The target was bL21, a protein of the large ribosomal subunit, from Chloroflexota; the sequence used may cover only one domain. The site comprised several strands and neighbouring loops, together with both ends of the chain.

Target sequence: MNSFAIVQTGGKQYRVHEGDTIRVESIEGDEGDTVTLKSVKLVSLNGETSVGTPEVEGAEVQAEVVNKGKGKKIVVFKYKAKTRYRRKNGHRQNFTDLRITDISLGESPN

Starting nanobody (VHH): QVQLVESGGGPVEAGGSLRLSCAASGRTSSINFMAWFRQAPGKEREFLSVLYWSIGLISIADSVKGRFTMSRDPAKITVYLQMNGLKPEDTAVYYCAAGRGRLRLSRNIEDEMDDWGQGTQVTVSS

The predicted pose of the binder on its target:
């Protein structure tokens, strides 16, 4: 079955299919853990699409955490007060790598 | 718990059309999705289409896309399979099925079905 979903996490959207690996803003969970992404904006199944308003009811994406870490150092734009909040060399955006294991449509809400 | 009854099958000439119906009764509030399958003599059962109830999402198998369409009656737990341009190779027993759990798109969809109808015979003559 040819399917994909659009999930939102960390303020970004990702088009995913089973077997994809995506790098997202760090989320709860350790390597090996299974996580469920519930902010699903679109599901496509064999070319038929359901678009959320704002989310597709009952849709979930399952993933396994395969890596976590810190990304490349970024240059933080500093506004006047920045120097007082610990300008930190080595500050990096944390990431989580997720391997998508399934897209599922759930039962009706309780 | 759920009873599924297919109807609308029968003989039809090649190029013709049939509309199959599947009416659900019993504990129909537990149904999350309904599907159509078929099984030709000597072949494995083939997925044709599925409808996920809460959002009305319908998917049709590529082998019949463009000829078959699935629909539902918004007032009852009833689904239809409109079959156009029928060919002799469409001759099969057509089954309605229903599932109560989550529809997992990575899994074999046949294994997700909890209830099955008895089937209705469609015979397409040359």
């Amino acid at each position: 079955m040819n399917s994909f979903a659009i999930v939102q996490t960390g303020g970004k959207q990702y088009r995913v299919h089973e077997g994809d690996t995506i790098r997202v803003e760090s989320i709860e969970g350790d390597e090996g853990d299974t996580v469920t992404l519930k902010s699903v904006k679109l599901v496509s199944l064999n070319g038929e699409t359901s678009v959320g308003t704002p989310e597709v009811e009952g849709a979930e994406v399952q993933a396994e955490v395969v890596n976590k870490g810190k990304g490349k150092k970024i240059v933080v734009f500093k506004y006047k007060a920045k120097t007082r909040y610990r300008r930190k060399n080595g500050h990096r955006q944390n990431f989580t790598d997720l391997r998508i294991t399934d897209i599922s449509l759930g039962e009706s809400p309780n | 718990q759920v009873q599924l009854v297919e109807s609308g099958g029968g003989p039809v000439e090649a190029g013709g059309s049939l509309r199959l119906s599947c009416a659900a009764s019993g504990r129909t509030s537990s149904i999350n999705f309904m599907a159509w399958f078929r099984q030709a003599p000597g072949k494995e059962r083939e997925f044709l289409s599925v409808l996920y109830w809460s959002i009305g999402l319908i998917s049709i198998a590529d082998s019949v896309k463009g000829r078959f369409t699935m629909s539902r009656d918004p007032a009852k737990i009833t689904v239809y399979l409109q079959m156009n341009g029928l060919k002799p190779e469409d001759t099969a027993v057509y089954y309605c099925a229903a599932g109560r759990g989550r529809l997992r798109l990575s899994r074999n969809i046949e294994d997700e079905m909890d209830d099955w109808g008895q089937g209705t015979q469609v015979t397409v003559s040359s």

All structures and outcomes here were computed by a structure prediction model, and none was tested experimentally. Numbering runs sequentially along each chain and follows no antibody scheme. Each step was made on, and compared with, the best design so far.

## Step 1: L105R

The CDR3 swap L105R was far inferior by the score. The leucine had rested against target S3, L45 and I103 while its backbone hydrogen-bonded to target D102 and I103. With arginine, the binder could not be placed reliably, probably because this largely nonpolar patch accommodated a charge poorly.

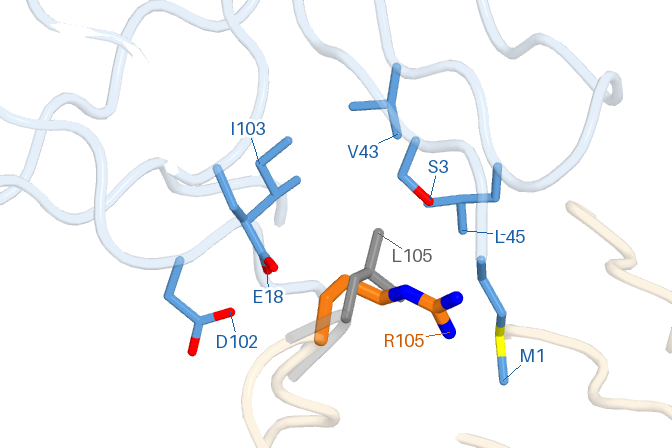
L105R near target S3, L45 and I103, with the old side chain gray, the new one orange and target residues blue. Each close-up shows one of several predicted models, with close polar atoms joined by dashes; the description keeps to bonds found in a majority of the models.

## Step 2: L57G

L57G, in CDR2, proved inferior by the score. Leucine had lain against target L45 and E48, whereas glycine only grazed target S50. Binder Y52 gained contact with target L45 but lost its hydrogen bond to target G106. Removing the side chain likely left this strand surface poorly covered.

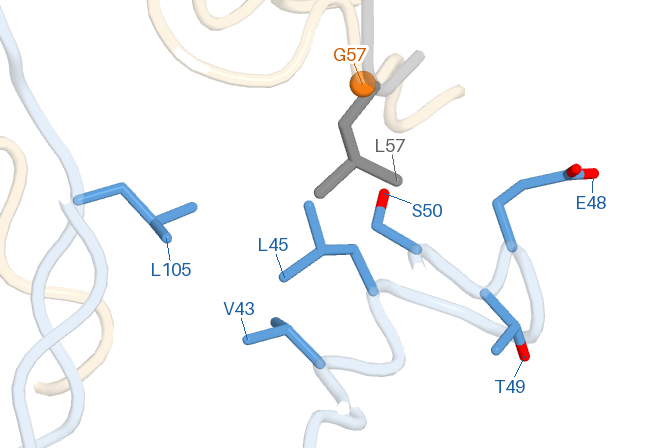
L57G beside target L45, E48 and S50.

## Step 3: R102I

By the score, the CDR3 swap R102I was inferior. Arginine had formed a salt bridge with target E60 and hydrogen bonds to target G58 and S104. Isoleucine kept only packing against target S104 and G106, suggesting that the long, charged side chain mattered.

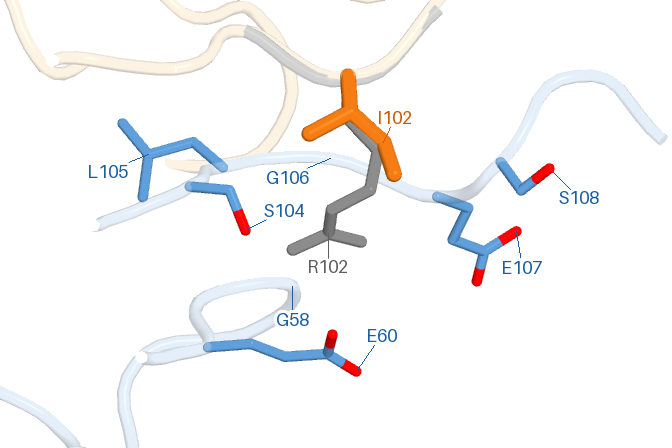
R102I with target G58, E60, S104 and G106.

## Step 4: S54D/L103G/L105E

The combination S54D/L103G/L105E was far inferior by the score, and no dependable binding arrangement emerged. It put acids near target E57 and the nonpolar patch at target L45 and I103, and removed a side chain that had touched target L105. Any of these could have contributed. The starting design remained the best so far.

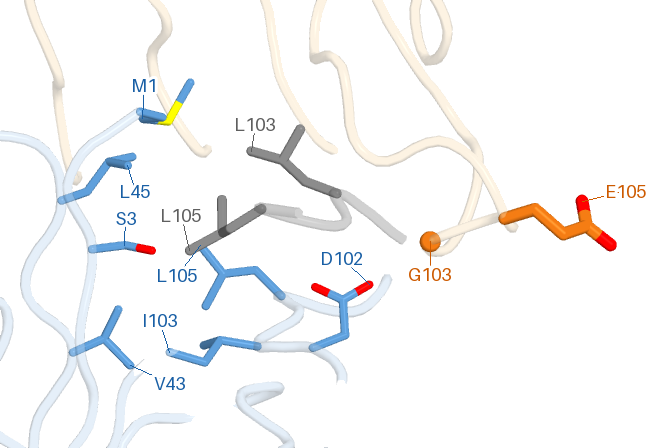
L105E and L103G, laid onto the earlier design's pose, near target L45, I103 and L105.

## Step 5: S54K

S54K, in CDR2, was superior by the score and was carried forward. Serine had scarcely reached target E57, while lysine formed salt bridges with both target E57 and E107. Pairing with these acidic loops apparently outweighed a lost hydrogen bond between binder S59 and target N46.

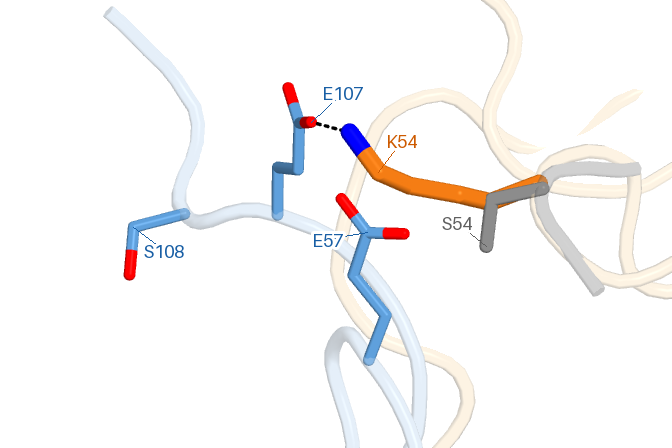
S54K with target E57, E107 and S108.

## Step 6: Y52H/L57V/S59T

Y52H/L57V/S59T gave a design inferior by the score. Histidine kept the tyrosine's hydrogen bond to target G106 but not the one to target E57. Valine gave up the leucine's packing on target L45 and E48, although the new threonine touched both. The loss at binder position 57 echoed step 2, but its share was not isolated.

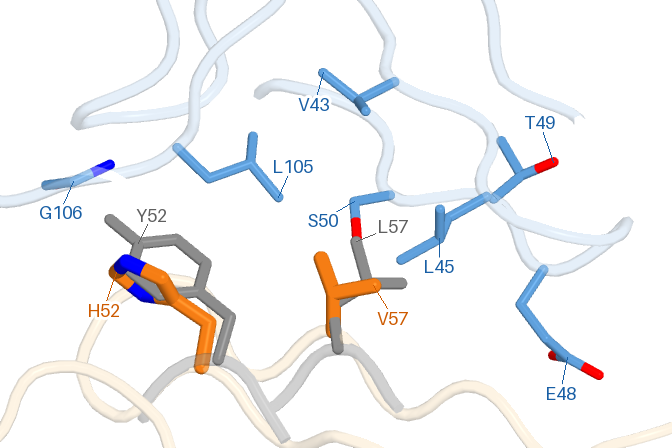
Y52H and L57V near target L45, E48, L105 and G106.

## Step 7: Y52F

The CDR2 swap Y52F was superior by the score and joined S54K in the best design so far. Removing the hydroxyl cost hydrogen bonds to the backbone of target E57 and G106, but the ring now met target L45 as well as target L105. A wholly nonpolar ring seemed to suit these two leucines.

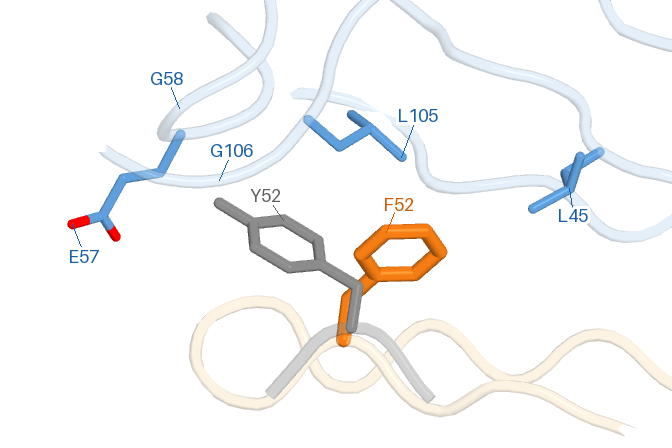
Y52F among target L45, E57, L105 and G106.

## Step 8: N32K

N32K, in CDR1, left the score essentially unchanged and was not kept. Asparagine had touched target G106 and hydrogen-bonded to the backbone of target E107; lysine formed a salt bridge with that glutamate instead. One polar contact may simply have replaced another of similar worth.

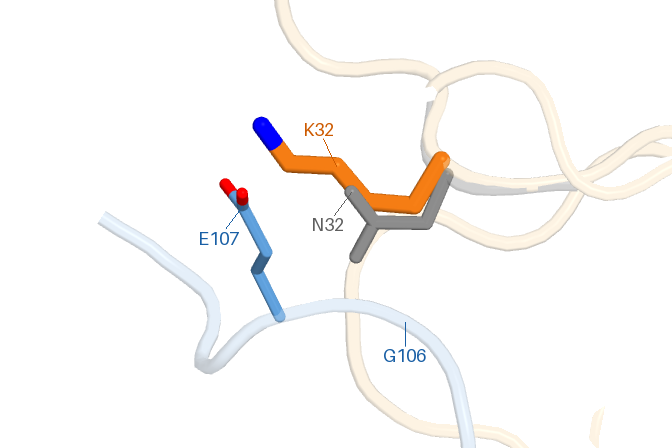
N32K beside target G106 and E107.

## Step 9: F52V/S59W/R107A

With F52V/S59W/R107A, the design was inferior by the score. Valine retained contact with target L105 but not target L45. Tryptophan spread over target M1, L45 and N46, yet the hydrogen bonds from binder positions 59 and 65 to target N46 disappeared. Alanine removed only a marginal contact with target D102. The separate effects were not resolved.

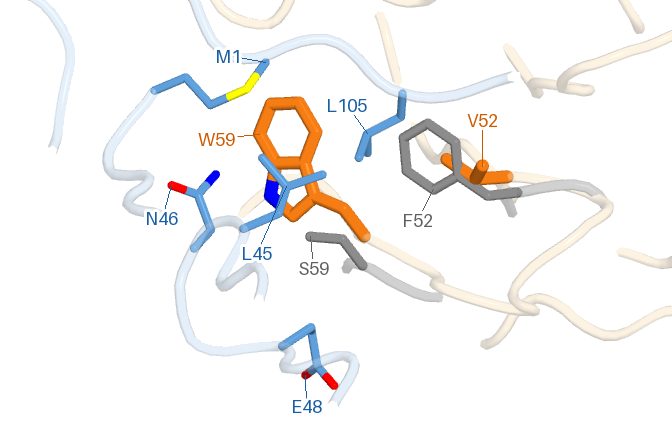
S59W and F52V near target M1, L45, N46 and L105.

## Step 10: L103V

L103V, in CDR3, came out inferior by the score. Valine preserved the backbone hydrogen bond with target L105 and added packing there, while binder F47 lost touch with target M1. These contacts did not clearly explain the result.

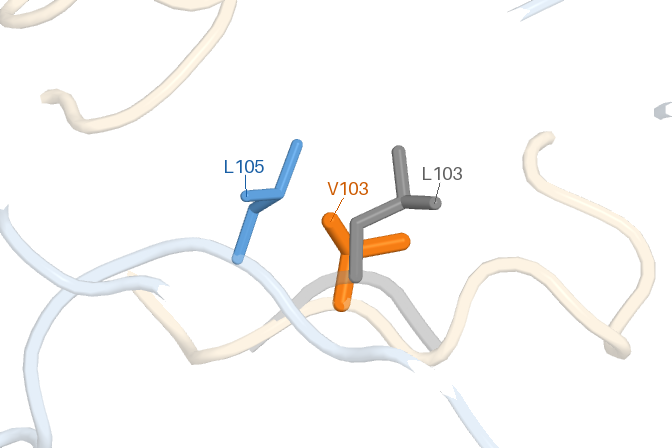
L103V next to target L105.

## Step 11: S29D/N32K/L57F

S29D/N32K/L57F was superior by the score, and all three swaps were retained. Phenylalanine kept the leucine's contacts with target E48, T49 and S50 and extended to target L45 and L105. Binder position 29, previously without a steady contact, hydrogen-bonded through its backbone to target N110. Binder K32 also bonded to that residue and paired with target E107. Since N32K alone had been neutral, the gain probably required at least one of the other swaps.

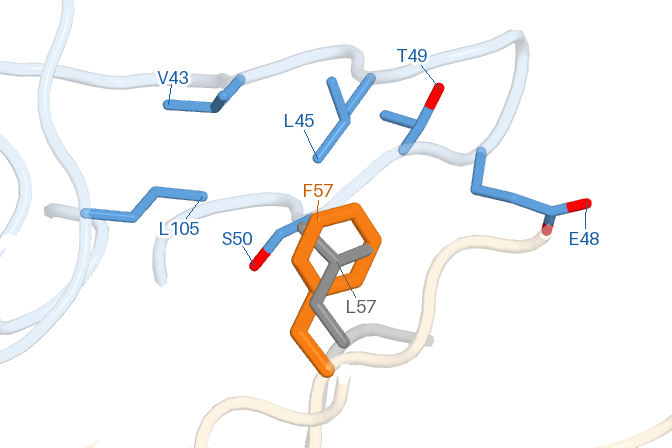
L57F with target L45, E48, T49, S50 and L105.

## Step 12: W53I/I58T/L105F

The score stayed about level with W53I/I58T/L105F, which was not adopted. Binder positions 53 and 58 had little or no target contact before or after. Phenylalanine preserved the leucine's backbone hydrogen bonds and additionally reached target V43 and L105. The patch thus appeared to tolerate a larger nonpolar side chain.

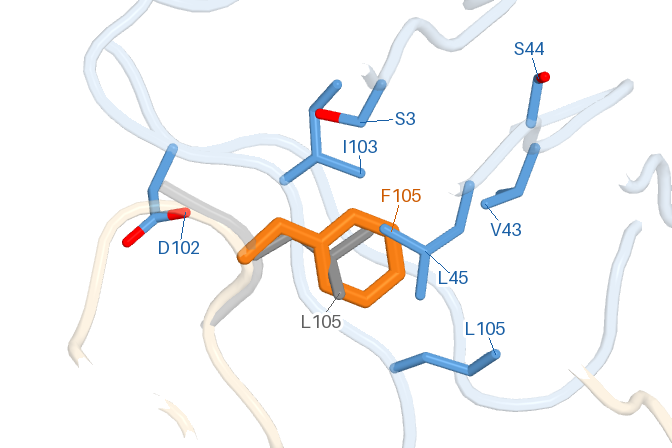
L105F against target S3, V43, L45, I103 and L105.

## Step 13: G99L/L105F/I109V

G99L/L105F/I109V was roughly equivalent by the score and was set aside. Binder position 99 still made no lasting contact, and valine touched target M1 as isoleucine had. Phenylalanine added contacts with target S104 and L105, while binder K54 lost its salt bridge to target E57. Again, extra packing brought no net gain.

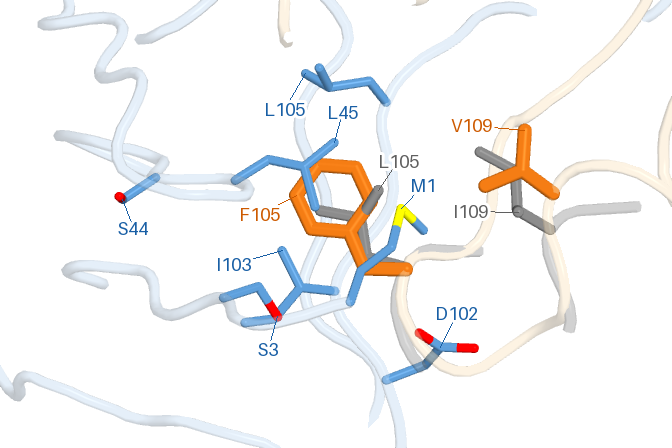
L105F and I109V near target M1, L45, I103 and L105.

## Step 14: F57Q

The single swap F57Q was inferior by the score. Glutamine offered a hydrogen bond to target S50 in place of the ring's packing across target L45, E48, T49, S50 and L105. Together with step 2, this suggested that the position needed nonpolar bulk.

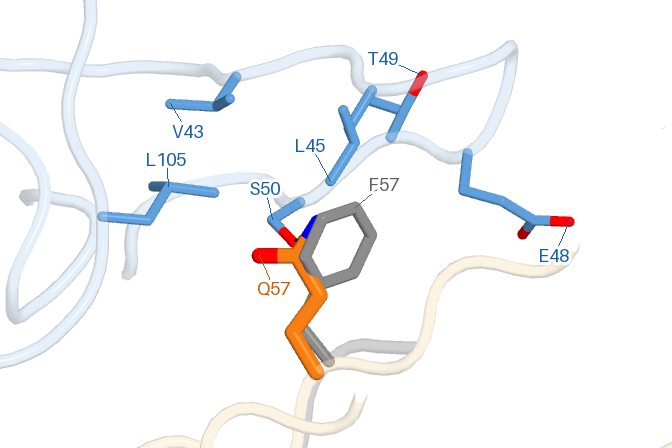
F57Q beside target L45, E48, S50 and L105.

## Step 15: G101Y/L103R/L105F

By the score, G101Y/L103R/L105F was far inferior, and the complex could not be modelled with confidence. Binder G101 had lain close to the target's C-terminal stretch, where binder L103 made a backbone hydrogen bond. Because L105F had been tolerated twice, crowding by the tyrosine or the arginine's charge beside target L105 was the likelier cause.

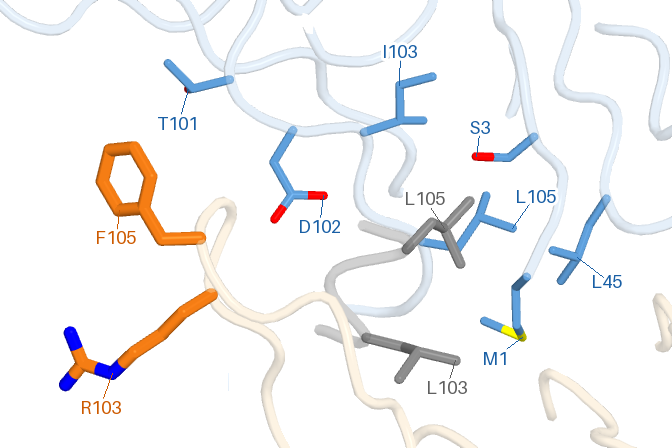
L105F and L103R, laid onto the earlier design's pose, near target L45, D102, I103 and L105.

## Step 16: F52M/F57W/S106Y

F52M/F57W/S106Y was inferior by the score. Methionine still touched target L105, and tryptophan kept most of the phenylalanine's contacts but missed target T49. Tyrosine reached target S3, H17 and I103 while losing the serine's side-chain hydrogen bonds to target T101 and D102. The CDR1 bonds to target N110 also vanished. No single swap could be blamed.

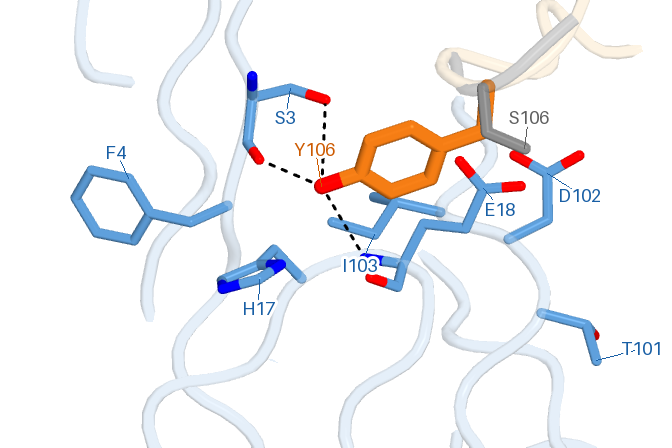
S106Y among target S3, H17, E18, T101 and D102.

## The final design and the target's preferences

The best design overall came from step 11 and carried S29D/N32K/Y52F/S54K/L57F. It was far superior to the start by the score, with a confidently predicted interface.

Final sequence: QVQLVESGGGPVEAGGSLRLSCAASGRTDSIKFMAWFRQAPGKEREFLSVLFWKIGFISIADSVKGRFTMSRDPAKITVYLQMNGLKPEDTAVYYCAAGRGRLRLSRNIEDEMDDWGQGTQVTVSS

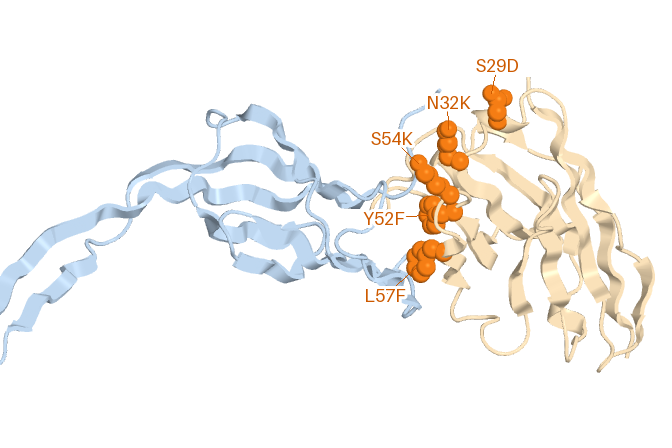
The final complex, with the target pale blue, the binder pale orange and side chains that differ from the start as orange spheres.

The predictions favored a CDR3 whose backbone, at binder positions 103 and 105, paired with target L105 and I103. Leucine was preferred to valine at binder position 103, and binder position 105 accepted leucine or phenylalanine. In CDR2, phenylalanines at positions 52 and 57 did best over the nonpolar surface around target L45 and L105. Around this core, the predictions favored positive side chains facing target acids: binder R102 at target E60 and binder K54 at target E57. Binder K32 paired with target E107 but gave no benefit alone.

The predictions argued against a charge at binder position 105, a small or polar residue at binder position 57, and replacing binder R102 with a nonpolar residue. Bulk at binder position 101 and charge at binder position 103 also looked best avoided, though they were tried only in combination.